Designing a minibinder against a DUF59 domain-containing protein

The target is a DUF59 domain-containing protein from Oceanispirochaeta.

Target sequence: MEDSLKDKKEIENSFFEQLGEIYDPEIMAPITDLGLIYRIELKEDKSVEVDFTLTYPGCPWGPVLEKSIRKTLKRKNEWLDDVKTSMVFDPPWQVQFAKEELRIAMGYPI

Starting binder sequence: MSEEQMRKILENLLIIAIKNLIKADYELAGDQMENTVDMFKIMKLSDEEVEKVVFETGEKHIGEEKAKELVKEFMEMLQ

The predicted pose of the binder on its target:
């Protein structure tokens, strides 16, 4: 697997960057900057698994976020056979998962 | 979730989509508008409440005439 693992990681990084178009409508910031994406894994069967979370459980826009993740990756990567999303809460999201610049803008201590 | 928080989320979703329409990023704006419609369906607001939120948000950002067009398109997407 000479460069197969490197190629996989580069592709997974591109998926992460693509998800930066999706904004959390309460905080008005990219979900990637908020640390809401826990895992992206490209599988050998041309599927991708995405574990994501919400800033709090029970947020009603969670199903819309899940659909938006699937649509964004499928649209930008037509070669994918499937996008499998999982809404996870372990670990629970914490503000420290968000980028420092965003935490400062939100008024949290560093 | 309070009714006030819900209305803010809906308004913010519209703002996100409208800003990308203004930038002429129609593919992204289209996706964002579909997300907004899906959220409105989940909230099960009356048609009158939907029209009000969509019109007031649109008028503020793209003017009355385009807001009227946005309302028409949005209500068609809700069907």
């Amino acid at each position: 697997m000479e460069d197969s693992l490197k190629d996989k990681k580069e592709i997974e990084n591109s998926f992460f960057e693509q998800l930066g178009e999706i904004y959390d409508p309460e905080i008005m910031a990219p979900i990637t900057d908020l640390g809401l994406i826990y895992r992206i894994e490209l599988k050998e069967d041309k599927s991708v698994e995405v574990d994501f979370t919400l800033t709090y459980p029970g947020c009603p826009w969670g199903p819309v976020l899940e659909k938006s993740i699937r649509k964004t990756l499928k649209r930008k990567n037509e070669w994918l056979d499937d996008v499998k999303t999982s809404m996870v809460f372990d670990p629970p999201w914490q503000v420290q998962f968000a980028k420092e610049e965003l935490r400062i803008a939100m008024g949290y201590p560093i | 979730m309070s009714e006030e928080q819900m209305r803010k989320i809906l308004e913010n979703l519209l703002i996100i989509a409208i800003k990308n329409l203004i930038k002429a990023d129609y593919e992204l704006a289209g996706d964002q508008m579909e997300n907004t419609v899906d959220m409105f369906k989940i909230m099960k607001l009356s048609d009158e409440e939907v029209e009000k939120v969509v019109f007031e948000t649109g008028e503020k950002h793209i003017g009355e005439e385009k807001a009227k067009e946005l309302v028409k398109e949005f209500m068609e997407m809700l069907q």

All structures and binding effects described here are predicted by a model, and none is an experimental measurement.

What does I9R, in the binder's first helix, do to the starting design? It is predicted to weaken binding. Binder Ile9 rests against Pro25 and Glu26 in a target loop. Arg9 keeps both contacts and adds a salt bridge to Glu26, while binder Gln32 gains a hydrogen bond to the backbone of target Glu21. These gains may not repay the cost of partly burying a charge beside a proline. The starting design remains the parent, the best design so far and the one that receives the next mutations.

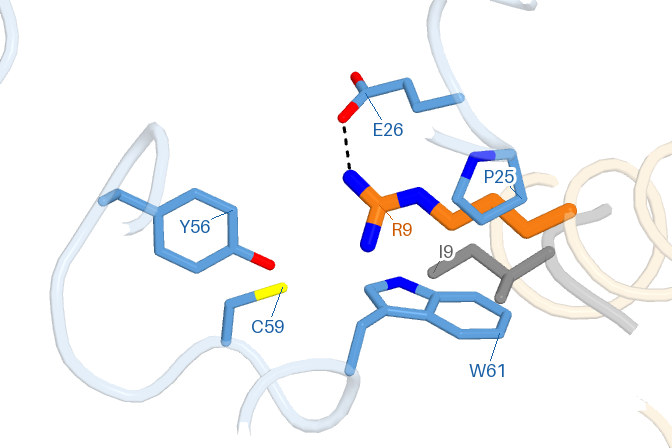
I9R beside target Pro25, Glu26 and Trp61, with the old side chain gray, the new one orange and target residues blue. Here and below, any dashes link polar atoms that lie close in one sampled model; only those that persist from model to model count as bonds in the text.

What happens when E34D shortens an acidic side chain in the binder's second helix? Predicted binding stays about the same, and the parent is kept. Binder Glu34 forms a salt bridge with target Lys71, which Asp34 scarcely reaches, so this bridge seems to contribute little.

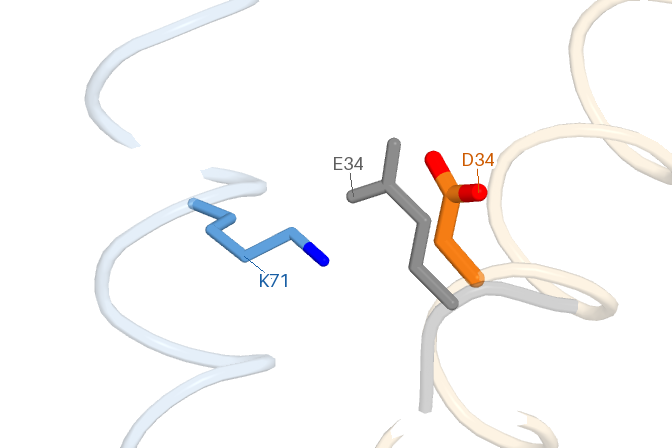
E34D with target Lys71.

How does the second helix take E27M and D31L together? The pair is predicted to be harmless, but brings no gain and is not kept. Binder Glu27 lies against target Arg75, and binder Asp31 forms a salt bridge with it. Met27 only grazes Arg75, while Leu31 leans on target Lys71. Binder Glu34 now pairs with Arg75, which may make up for the lost bridge.

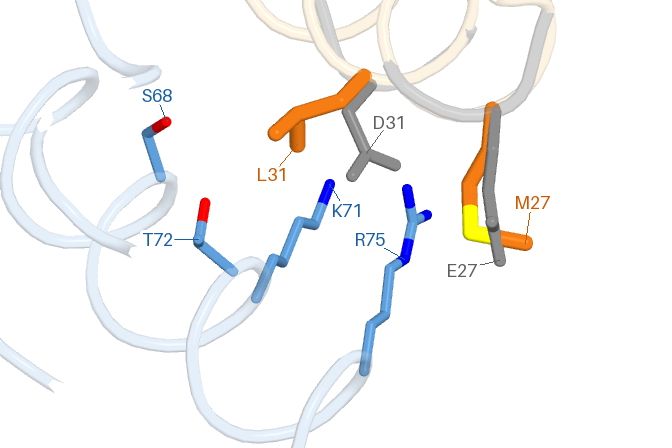
E27M and D31L near target Ser68, Lys71, Thr72 and Arg75.

What follows from N12Y and I16N in the first helix, with D31I in the second? The design is far less likely to bind, by the model. In the parent, binder Asn12 hydrogen-bonds to the backbone of target Pro25, binder Ile16 covers target Tyr23 and Met28, and binder Asp31 pairs with target Arg75. The mutant cannot be placed reliably on the target. A bulky ring at 12 and a polar group at 16 could each spoil the fit to this loop, but their effects cannot be separated from that of D31I.

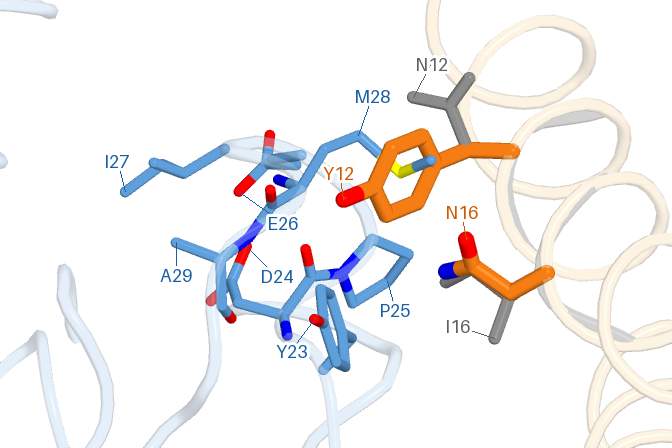
N12Y and I16N laid onto the parent's pose, near target Tyr23, Pro25 and Met28.

Does E27L alone, in the second helix, make a difference? The design is expected to bind about as well as the parent, which stays. Binder Leu27 contacts target Arg75 as Glu27 does, suggesting that this contact needs no negative charge.

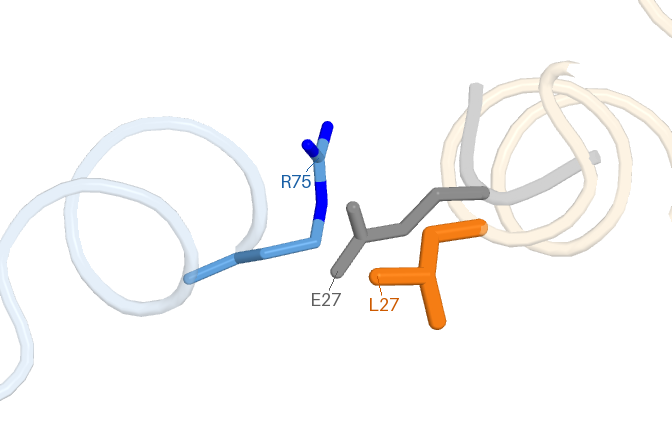
E27L with target Arg75.

What about M1L at the binder's N-terminus, I16V in the first helix and I42L in the second? This design is expected to be a weaker binder. Binder Leu1 still meets target Pro60, Val16 still meets target Tyr23 and Met28, and Leu42, like Ile42, only brushes target Pro60 and Val64. The smaller valine may cover its patch less fully, but the contacts do not explain the loss.

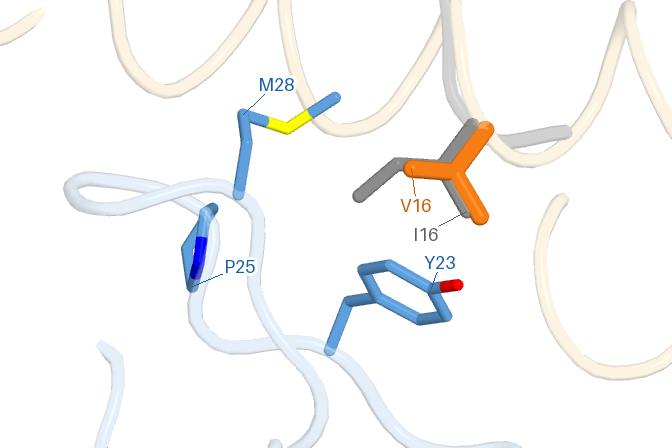
I16V beside target Tyr23, Pro25 and Met28.

How do N12Y and I15V fare in the first helix? They are predicted to be very harmful, and the model finds no dependable binding arrangement. Binder Ile15 hardly reaches target Met28 in the parent, whereas Asn12 fits against target Pro25 and Met28 and bonds to the loop's backbone. Tyr12, shared with the earlier design that could not be placed, is the likelier cause, although it is not tested alone.

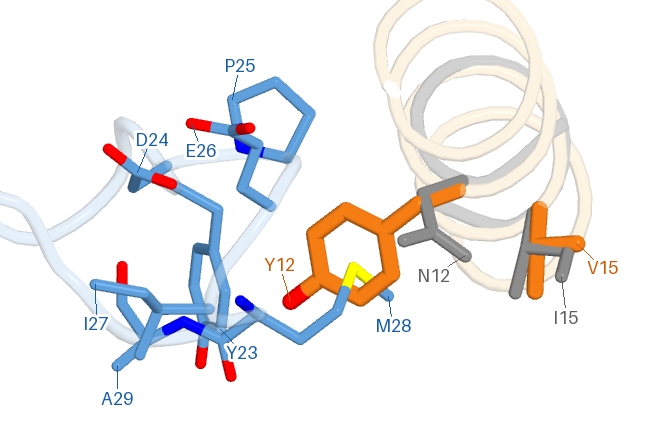
N12Y and I15V laid onto the parent's pose, beside target residues Tyr23 to Ala29.

What does an aromatic ring bring to the second helix in M39Y? The design is predicted to bind more weakly. Binder Met39 lies across target Pro60, Trp61 and Val64. Tyr39 keeps Trp61 and Val64 but loses Pro60, as does binder Met43. Flexible methionine probably follows this hydrophobic surface better than a rigid ring can.

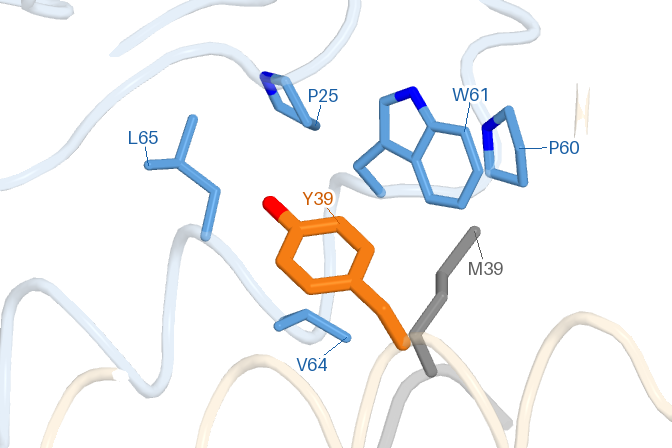
M39Y among target Pro60, Trp61 and Val64.

What if E34D is joined by H61N in the binder's third helix? The pair is predicted to be neutral and is not carried forward. Binder position 61 makes no lasting target contact as either residue. Asp34 keeps the salt bridge to target Lys71 this time, and the similar outcome with and without it again suggests a minor role.

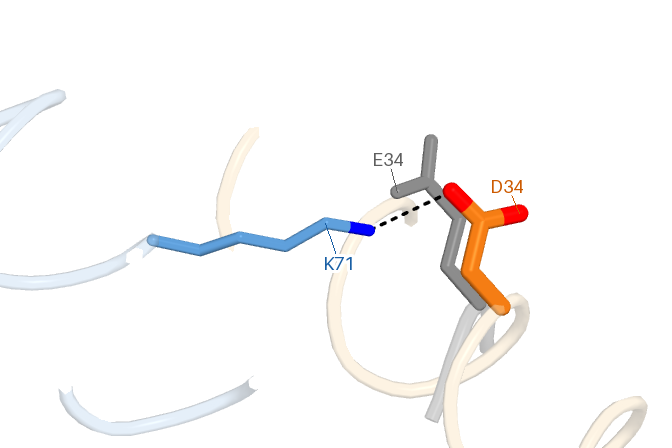
E34D with target Lys71, in the design that also carries H61N.

What is the effect of N12H with L13G in the first helix? The design is less likely to bind, by the model. Binder His12 touches target Tyr23 and Met28 but lacks the backbone hydrogen bond to Pro25, and Gly13 gives up leucine's contact with that proline. Binder Ile16 also loses target Met28, while binder Ile42 and Met43 gain target Trp61. Either mutation could loosen the hold on the loop, and glycine may destabilize the helix as well.

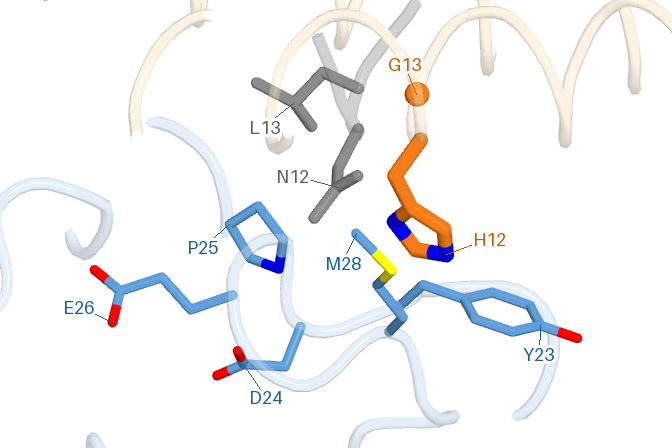
N12H and L13G near target Tyr23, Pro25 and Met28.

How does the binder respond to N12D in the first helix, with L28E and I42V in the second? It is expected to be a much weaker binder, with no trustworthy pose. Unlike asparagine, binder Asp12 has no side-chain amide to donate a hydrogen bond to the target backbone. Binder Glu28 replaces a leucine that rests on target Glu21, so like charges may repel. Both are plausible causes, while position 42 has little contact to lose.

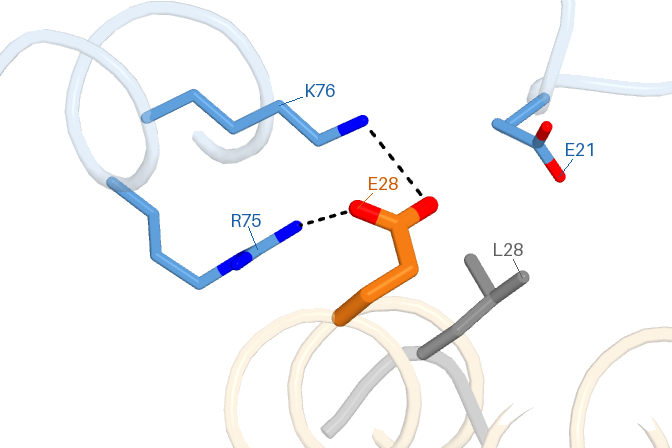
L28E near target Glu21, Arg75 and Lys76.

What comes of L28W and N35R in the second helix? Predicted binding falls sharply, and the binder's placement becomes uncertain. In the parent, binder Leu28 touches target Glu21, and binder Asn35 sits against target Val64 while hydrogen-bonding to Ser68. Either larger side chain could crowd the interface, and Arg35 would also bring positive charge near target Lys71.

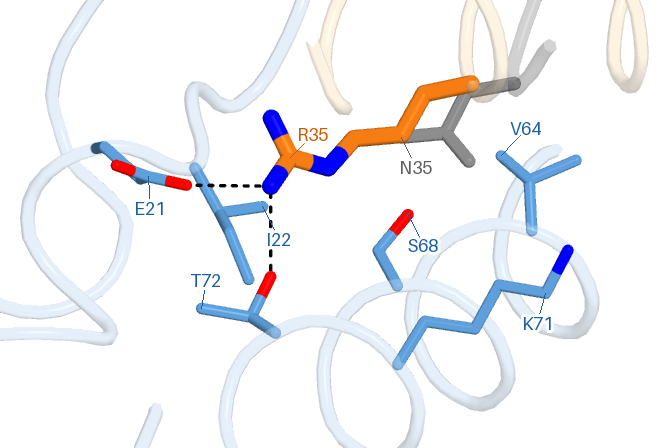
N35R near target Val64, Ser68 and Lys71.

What happens with I9F in the first helix, plus D31Q and N35D in the second? The design is predicted to bind far more tightly and becomes the parent. Binder Phe9 retains target Pro25 and Glu26 and also reaches Trp61. Binder Gln31 trades aspartate's salt bridge for hydrogen bonds to target Thr72 and Arg75, and lies along Lys71. Binder Asp35 preserves asparagine's contacts with target Val64 and Ser68 and adds a salt bridge to Lys71. Broader hydrophobic coverage and a closer polar match to this basic helix may both help, but no single mutation can be credited.

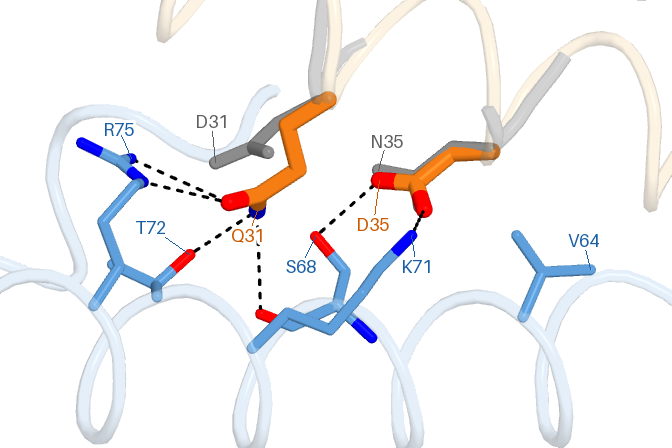
D31Q and N35D with target Val64, Ser68, Lys71, Thr72 and Arg75.

Does V53L, in the third helix, affect this new parent? It is predicted to be helpful and is carried forward. Neither valine nor leucine here stays in contact with the target, though binder Gln31 gains hydrogen bonding to target Ser68. Leucine may adjust the packing between the binder's helices, an indirect effect that the contacts cannot establish.

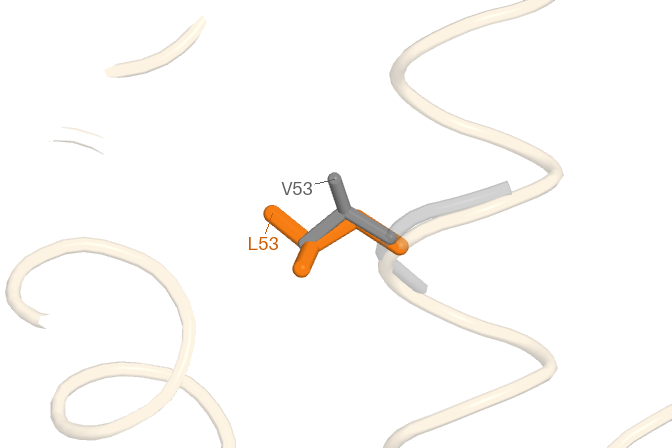
V53L, with no target residue close enough to be drawn.

What do N12E in the first helix and Q31H in the second do together? The design is predicted to bind much more weakly, so the parent stays. Binder Glu12 still touches target Pro25 and Met28 but loses the backbone hydrogen bond. Binder His31 holds target Arg75 but gives up glutamine's bonds to Ser68 and Thr72 and its contact with Lys71. New contacts around target Cys59 and Trp61 apparently cannot offset these losses.

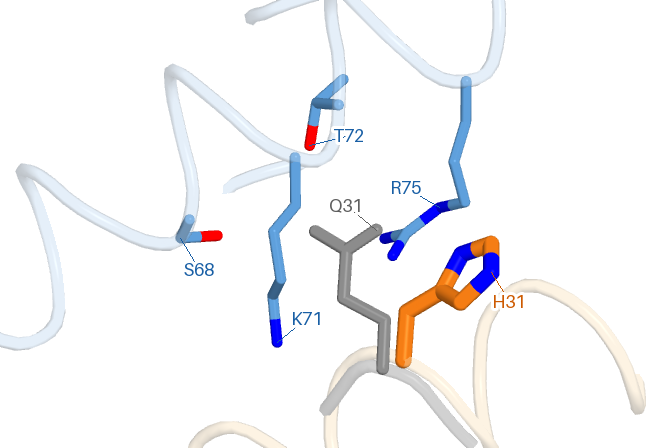
Q31H with target Ser68, Lys71, Thr72 and Arg75.

How does the parent fare with L13M in the first helix and K44G in the loop after the second? The design is expected to be a stronger binder, and both mutations are kept. Binder Met13 rests on target Pro25 as Leu13 does, and position 44 has no persistent target contact before or after. Methionine may fit more closely, or glycine may ease the turn, but the contacts leave the cause open.

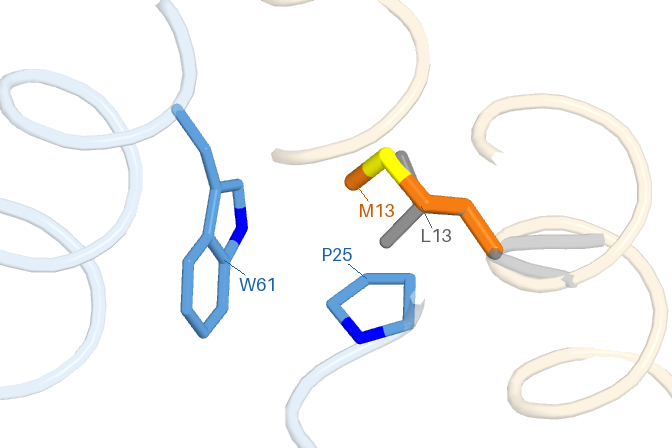
L13M beside target Pro25 and Trp61.

This design is the best overall. It carries I9F, L13M, D31Q, N35D, K44G and V53L, has a confidently modelled interface, and is predicted to bind far more tightly than the start.

Final binder sequence: MSEEQMRKFLENMLIIAIKNLIKADYELAGQQMEDTVDMFKIMGLSDEEVEKLVFETGEKHIGEEKAKELVKEFMEMLQ

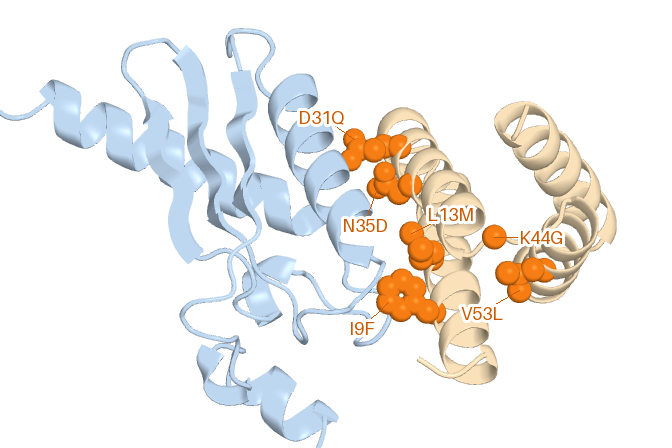
The final complex, with the target pale blue, the binder pale orange and the side chains that differ from the start as orange spheres.

On the binder's first helix, the predictions favor hydrophobic side chains around a small polar anchor. Phe9, Met13 and Ile16 cover the target loop from Tyr23 to Met28, with Phe9 extending to target Trp61, while Asn12 bonds to the loop's backbone. Every design that replaces Asn12 is predicted to be weaker, although each also carries other mutations.

On the second helix, they favor hydrogen-bonding Gln31 and acidic Asp35 facing target Ser68, Lys71, Thr72 and Arg75, and flexible Met39 on target Pro60 and Trp61. Binder Asp38 pairs with target Lys67 and binder Met43 meets target Pro60, though neither is varied. Binder positions 27 and 34 tolerate the changes tried, and Leu53 helps from outside the interface. The predictions argue against arginine at 9 and tyrosine at 39. With less certainty, because these mutations come in combinations, they also disfavor glycine at 13, a smaller or polar residue at 16, glutamate or tryptophan in place of Leu28, histidine at 31 and arginine at 35.